Side-chain replacements in a minibinder against a predicted HD phosphohydrolase

The binder covered a mostly helical surface of a predicted HD phosphohydrolase from Actinomycetota, where alanine, proline and leucine lay among charged side chains and a loop ran along one edge. All structures and binding effects described here were computed, and none was measured.

Target sequence: MSLVQRWSADWPDQPELGRRLMALWQEPWRHYHGSQHLAEALEAGDLLGCTRLERLSLWFHDAVHRNRPGEDEPASAELAASWLVSAGWAPAETAEVTRLILLTGHHRPLAADEAGARVCDADLAVLGAPPARYQESVAQLRAEQGLDEAGWRAARRAAVGHLLATHRYATATGRALWGARSRANLRAELDRLTA

Starting binder: DDDDDDDDDELRRKLLRKLIKLYYKATRKGDSVAEIIAKLRNLFRKIFGKYKDKSSKISKLIKEAFEQFIPKFQALESAEKKKK

Predicted complex (target, then binder):
Amino acid sequence: MSLVQRWSADWPDQPELGRRLMALWQEPWRHYHGSQHLAEALEAGDLLGCTRLERLSLWFHDAVHRNRPGEDEPASAELAASWLVSAGWAPAETAEVTRLILLTGHHRPLAADEAGARVCDADLAVLGAPPARYQESVAQLRAEQGLDEAGWRAARRAAVGHLLATHRYATATGRALWGARSRANLRAELDRLTA
Amino acid sequence: DDDDDDDDDELRRKLLRKLIKLYYKATRKGDSVAEIIAKLRNLFRKIFGKYKDKSSKISKLIKEAFEQFIPKFQALESAEKKKK
Repeated sequence: MSLVQRWSADWPDQPELGRRLMALWQEPWRHYHGSQHLAEALEAGDLLGCTRLERLSLWFHDAVHRNRPGEDEPASAELAASWLVSAGWAPAETAEVTRLILLTGHHRPLAADEAGARVCDADLAVLGAPPARYQESVAQLRAEQGLDEAGWRAARRAAVGHLLATHRYATATGRALWGARSRANLRAELDRLTA
Repeated sequence: DDDDDDDDDELRRKLLRKLIKLYYKATRKGDSVAEIIAKLRNLFRKIFGKYKDKSSKISKLIKEAFEQFIPKFQALESAEKKKK
């Protein structure tokens, strides 16, 4: 299902909001954080049973991408709050969307936070992708960086090492679907970065 | 007074920005649900005390901004206790 079809199925009465969002995700300088990532996160969200509001959070979660970790996620949450208030979403729905977007900045939802667990797992489903797609995602992330080769290798080695040590999918479904492949992908990448 | 709705929206955005920053920082730090609730209540007391004498409309906007977040975290805290 295309992004246009996904949006129309969920919010047929909000076509302009959908067009504005898709334009952001199609910005030509986006490599990893573009339409492919959004489509993959939404498809993962379907497998996880994301609610309509959780899918909305995924639509907004990288709406601002300036390659500034720690700043982009709050900026995306602020954009979502502004656009959803203007489009007539209830204050409680807007608060939940902004909360969920912010969790995608670190992927550590609280233990009982099922909505946070689904959204965070959907965002990181790529870690458990087939090896070719995983490797493509790493190349796409590299293309968004301004680091030289040595700087990239050092930063990526640290990030992969951290994920190996700390990341676990928060949902049972995410662990079943992606747990083993994500660990294999991350280990293979770390081996390449240290060789 | 055509600008009253614009001023209200600016206050709502300012309050939401403060709540977003607090929540993001607290969760990155690994704060518990109880710690997040305490920080939200402290921020509420500071902001509400600063604006309480301005107007009933401003007081209502401040209360609404905080009441969107606090009940969600109280529900999460209750859900965590049930898992035990």

The 84-residue binder met this surface mainly through its first and third helices. Each round was made from the current lead, initially the starting design, and compared with it.

Round 1 combined K29→F and Q68→Y. Binder K29, in the first helix, had no steady contact, while Q68, in the third, lay against target P91 and A95. The predicted effect was negative, and both were dropped. The variant could not be placed confidently on the target, leaving no contacts to interpret and no way to separate the replacements.

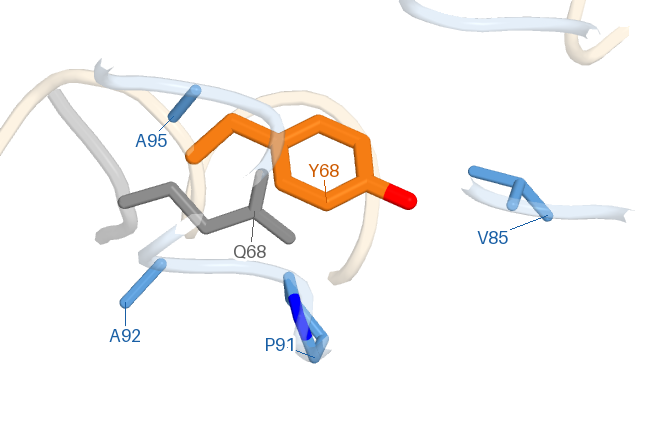
Q68→Y near target V85, P91, A92 and A95, with the old side chain gray, the new one orange and the target's residues blue. These views use one predicted model apiece and draw its polar contacts as dashes; a bond that most other predictions lack is treated as absent in the text.

Round 2 made Y23→F in the first helix, where the tyrosine had rested on target R99 and L102. This brought a large predicted gain and became the current lead. F23 kept only L102, but binder T27, I36 and F69 picked up target L103, L110 and T98, respectively. Removing a hydroxyl that had no hydrogen bond to the target may have let the binder settle better against these leucines.

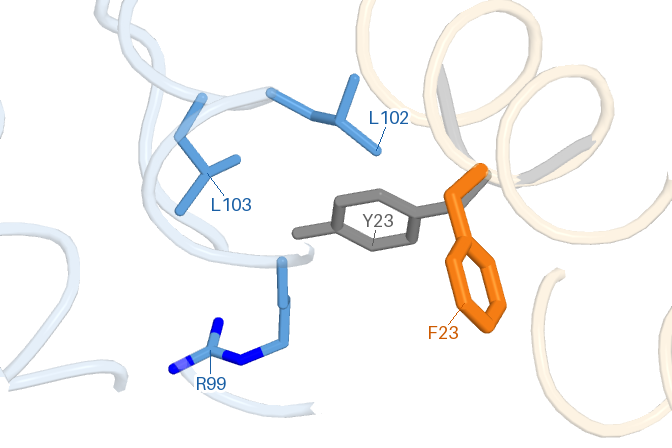
Y23→F beside target R99, L102 and L103.

Round 3 tested I20→F, at a first-helix position touching target P74, A77, E78, T98 and L102. The variant was predicted to bind much more weakly and was set aside. The ring touched the same five residues, but binder R17 lost its packing on target E78, and binder Y24 lost target P74 and a hydrogen bond to E73. In this background the larger side chain may have disturbed its neighbors, despite new contacts from binder K21 and F23.

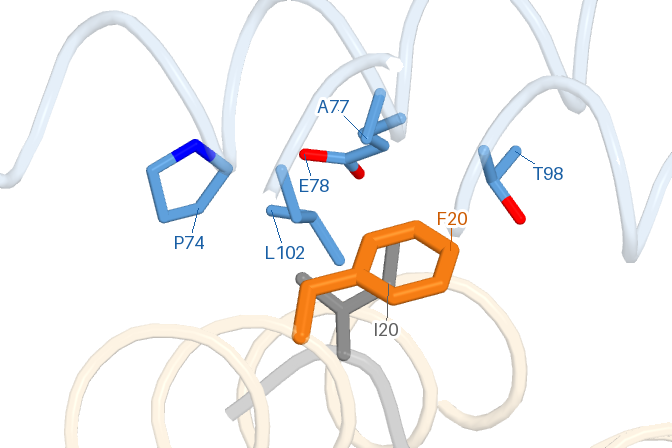
I20→F among target P74, A77, E78, T98 and L102.

Round 4 paired I20→F with F73→Y. Binder I20 had those same five partners, and F73, in the third helix, touched target R99 and L110. The pair was expected to enhance affinity, and both joined F23 in the current lead. F20 now also reached target A81, while Y73 kept only R99. Binder R13 and L16 gained target E78 and binder R17 gained target A75, although F23 left target L102. Since only a hydroxyl at position 73 distinguished this variant from the previous one, the tyrosine apparently helped accommodate F20, by a route the contacts did not reveal.

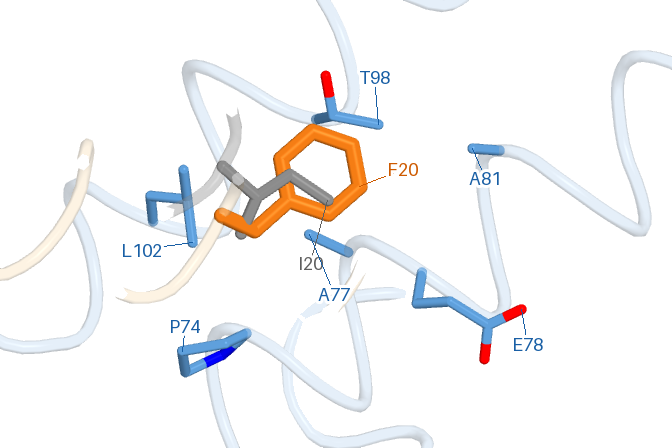
I20→F with target P74, A77, E78, A81, T98 and L102.

In round 5, K83→Y changed a lysine near the binder's C terminus that touched A112 in the target's loop. It was predicted to be neutral and was not kept. The tyrosine touched the same alanine, suggesting that this peripheral spot offered a ring nothing extra.

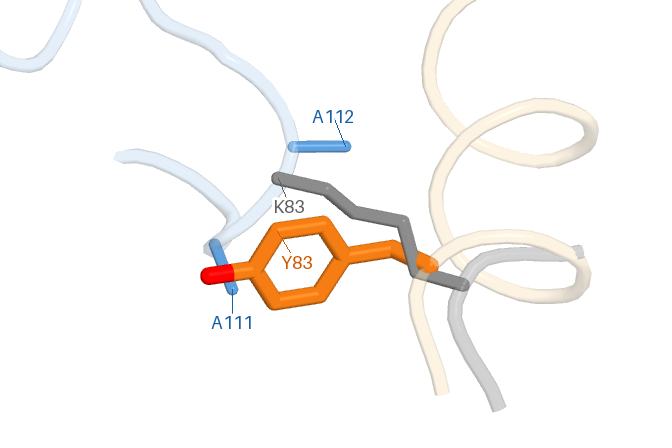
K83→Y next to target A111 and A112.

Round 6 introduced R13→I and R17→K in the first helix. Both arginines lay against target E78, and R17 also formed a salt bridge with it and touched target A75. A large predicted loss followed, so the current lead stood. Both new residues still touched E78, but the salt bridge and the A75 contact were gone. Lysine keeps the charge but lacks arginine's reach and broad hydrogen-bonding tip, a plausible cause, though this pair alone could not establish it.

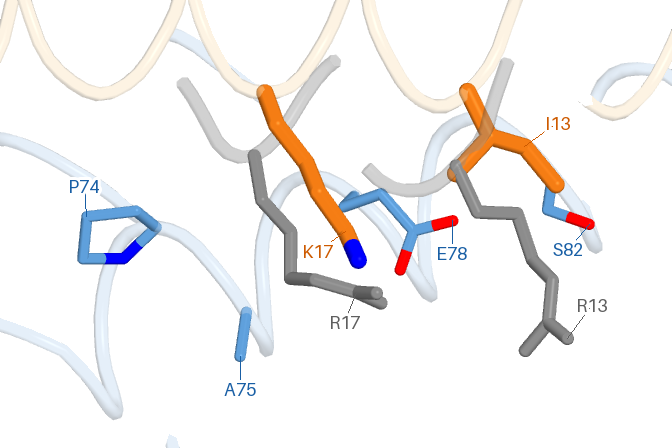
R17→K and R13→I near target P74, A75, E78 and S82.

Round 7 tried L76→I in the third helix, where the leucine touched target R99 and D113. Predicted affinity was essentially unchanged, and the leucine stayed. I76 held both partners and added target L110, while binder K72 lost its salt bridge to target E96 and gained packing on A95. These changes may have offset one another.

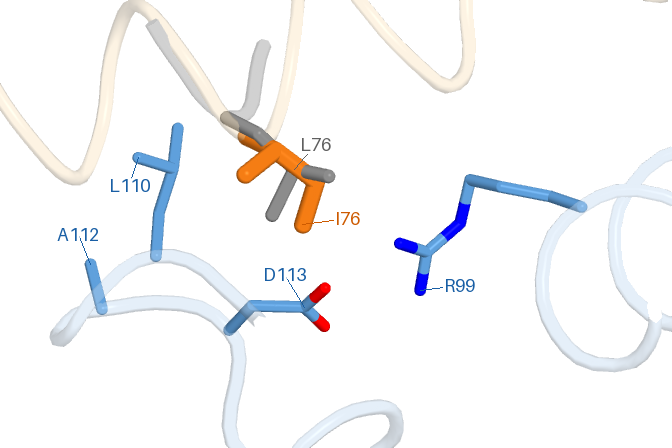
L76→I among target R99, L110, A112 and D113.

Round 8 brought together R13→I and Q68→Y. Binder R13 lay on target E78, and Q68 touched target P91 and hydrogen-bonded to the backbone of A92. The predicted effect was neutral, and neither was adopted. I13 still touched E78, and Y68 lay against P91 and A92 without the hydrogen bond. Packing by the ring may have made up for that bond in this combination.

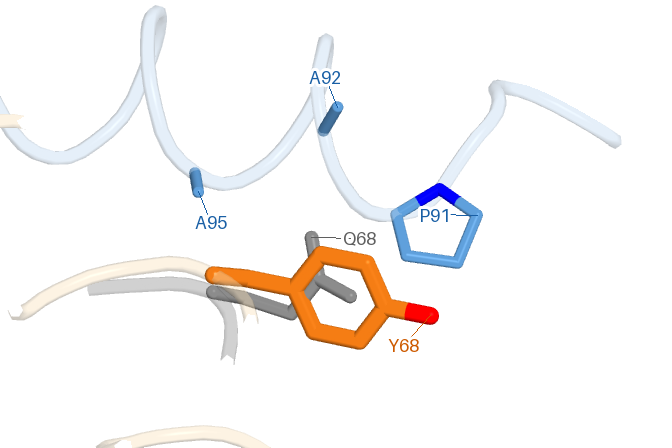
Q68→Y beside target P91, A92 and A95.

Round 9 made the reversion F20→I, removing the ring that spanned target P74, A77, E78, A81, T98 and L102. This was expected to reduce affinity, so F20 remained. The isoleucine fell short of A81, which binder L16 took up instead, and the contacts of binder R13 and L16 with target E78 and of binder R17 with target A75 disappeared. With Y73 present, the ring seemed to fill the site better, so the gain predicted in round 4 was not the tyrosine's alone.

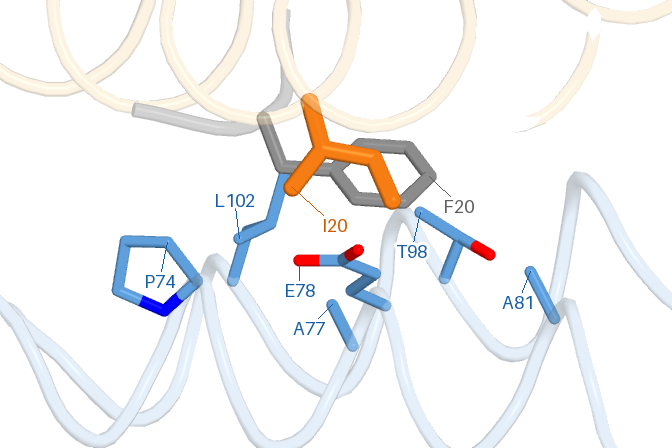
F20→I with target P74, A77, E78, A81, T98 and L102.

Round 10 coupled Q68→Y with Y73→Q. Binder Q68 had met target P91 and the A92 backbone, and Y73 had rested on target R99. The combination was predicted to be deleterious and was discarded. Y68 touched target A92, A95 and E96, hydrogen-bonding to the last, whereas Q73 left R99 and only grazed target L110. Binder K72 lost its salt bridge to E96. Losing an aromatic face against the arginine may have mattered, but either replacement could have contributed.

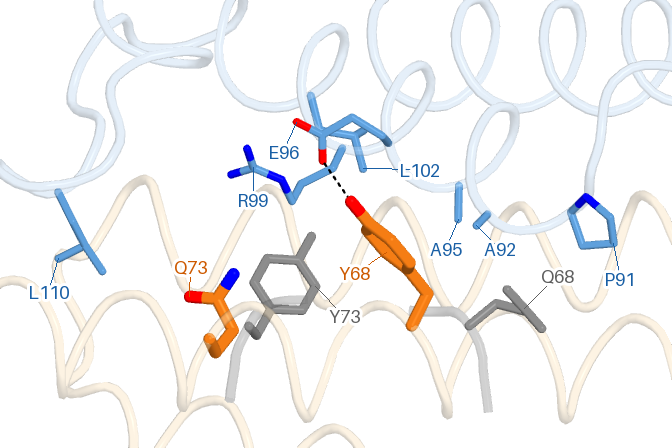
Q68→Y and Y73→Q near target P91, A92, A95, E96, R99, L102 and L110.

Round 11 examined Q68→Y by itself, again removing the glutamine that touched target P91 and bonded to the A92 backbone. Here the predicted effect was strongly negative, and the current lead was retained. No reliable binding arrangement emerged. Since the same tyrosine had been tolerated alongside I13, its effect seemed to depend on the rest of the binder, and the contacts could not say why.

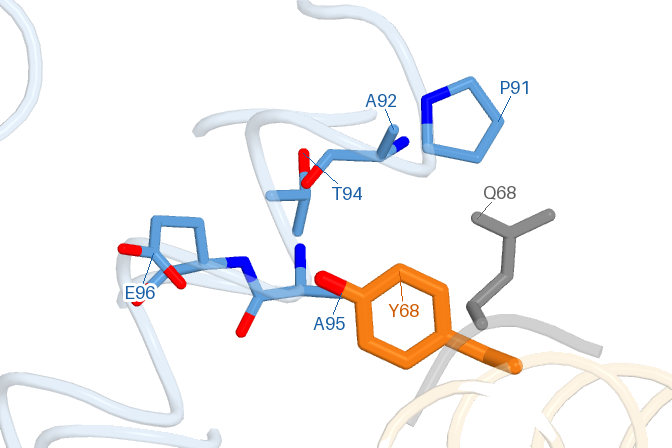
Q68→Y, with the variant laid onto the earlier design's pose, near target P91, A92, T94, A95 and E96.

Round 12 turned to L16→F, at a first-helix leucine touching target E78. Neither a gain nor a loss was predicted, and it was not carried forward. The ring only brushed target E78 and A81, so its extra bulk probably found little to pack against.

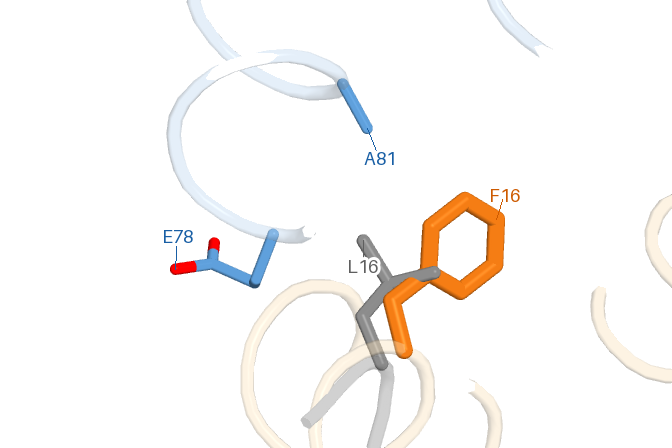
L16→F beside target E78 and A81.

In round 13, Y24→G removed a first-helix ring that lay on target G70, G105 and H106. The variant was predicted to bind more weakly and was rejected. The glycine made only marginal contact with target L102 and H106. Target glycines leave backbone exposed for a flat ring to cover, and losing that cover likely outweighed the packing gained by binder V33 and I36 on target L110. Glycine also tends to destabilize helices.

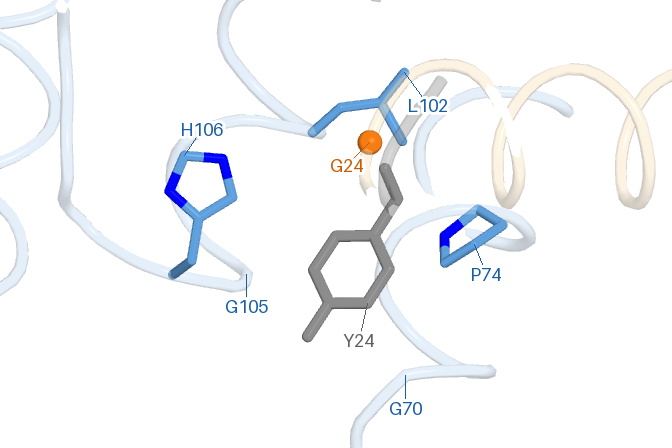
Y24→G near target G70, P74, L102, G105 and H106.

Round 14 joined R13→I with F20→I. Binder R13 had touched target E78, and F20 had its six partners, including target A81. The predicted loss was large, and both were abandoned. The binder shifted on the target, with I13 moving to target S82 and V85, I20 missing A81, and binder K21 leaving target P74. The drop exceeded that for F20→I alone, suggesting that R13 helped hold the helix in place once the ring was absent.

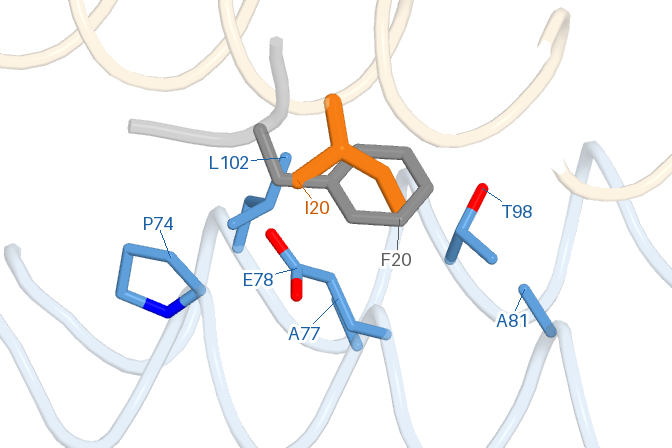
F20→I among target P74, A77, E78, A81, T98 and L102.

Round 15 isolated R13→I, replacing the arginine that lay against target E78. No appreciable change in affinity was predicted, and R13 stayed. The isoleucine kept that contact, so the charge appeared dispensable while F20 and R17 were present. This pointed to R17→K, alone or in concert with I13, as the source of the predicted loss in round 6.

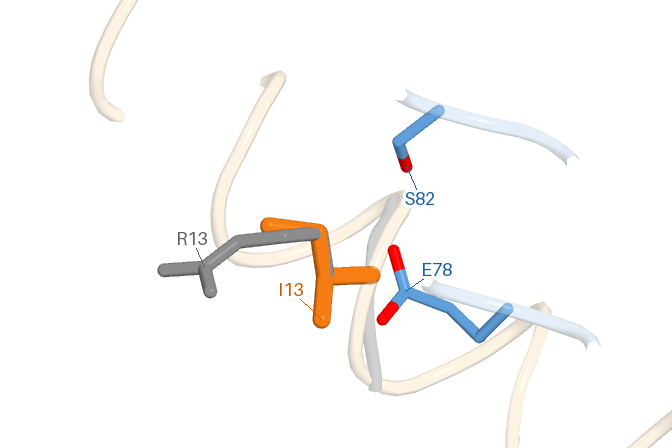
R13→I next to target E78 and S82.

Round 16 made E80→M in the third helix. The glutamate had touched target L110 and A111 and hydrogen-bonded to the backbone of A111 and A112. The result was a predicted loss, and the replacement was not kept. M80 touched only A112, which binder K83 no longer reached. Methionine cannot match a carboxylate in accepting backbone hydrogen bonds, which probably loosened the hold on this loop.

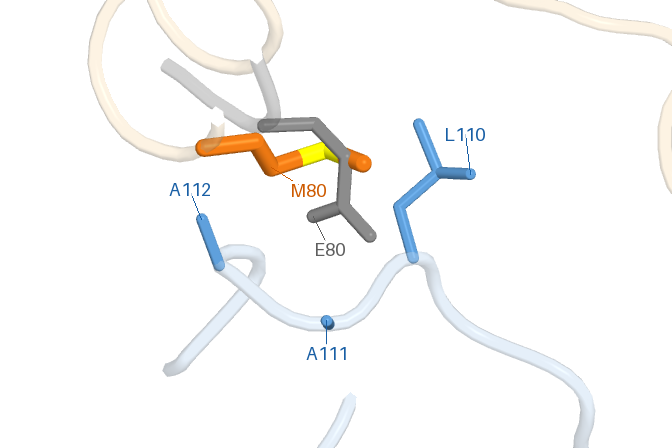
E80→M beside target L110, A111 and A112.

The best design overall came from round 4 and carried I20→F, Y23→F and F73→Y. It was predicted to bind much more tightly than the starting binder, with a confidently modelled interface.

Final binder: DDDDDDDDDELRRKLLRKLFKLFYKATRKGDSVAEIIAKLRNLFRKIFGKYKDKSSKISKLIKEAFEQFIPKYQALESAEKKKK

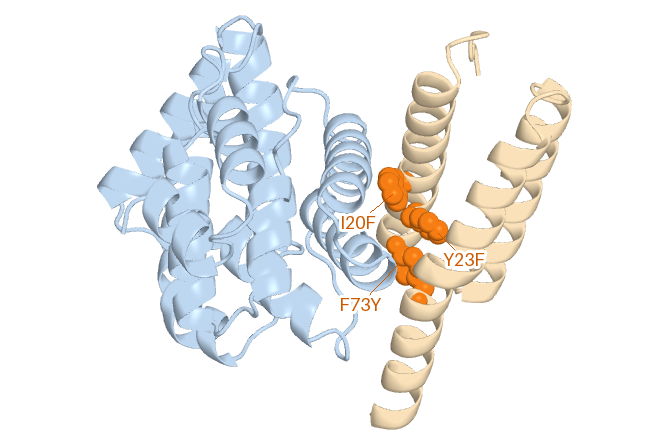
The whole final complex, with the target pale blue, the binder pale orange and the side chains that differ from the start as orange spheres.

On the binder's first helix, the predictions favored phenylalanine at 20, spanning the target surface from P74 to L102, but only together with tyrosine at binder position 73 against target R99. They preferred phenylalanine to tyrosine at binder position 23, although it had no steady target contact in the final model, and a ring at 24 over target G70, G105 and H106. The favored polar anchors were binder R17, salt-bridged to target E78, and binder E80, bonded to the backbone of target A111 and A112. Glutamine at binder position 68, bonded to the target A92 backbone, was the safer choice, as no variant with tyrosine there improved on its lead.

Binder positions 13, 16, 76 and 83 each tolerated the single replacement tried, without predicted benefit. The predictions argued against glycine at binder position 24, methionine at 80, changing 20 without regard to 73, and probably lysine at 17.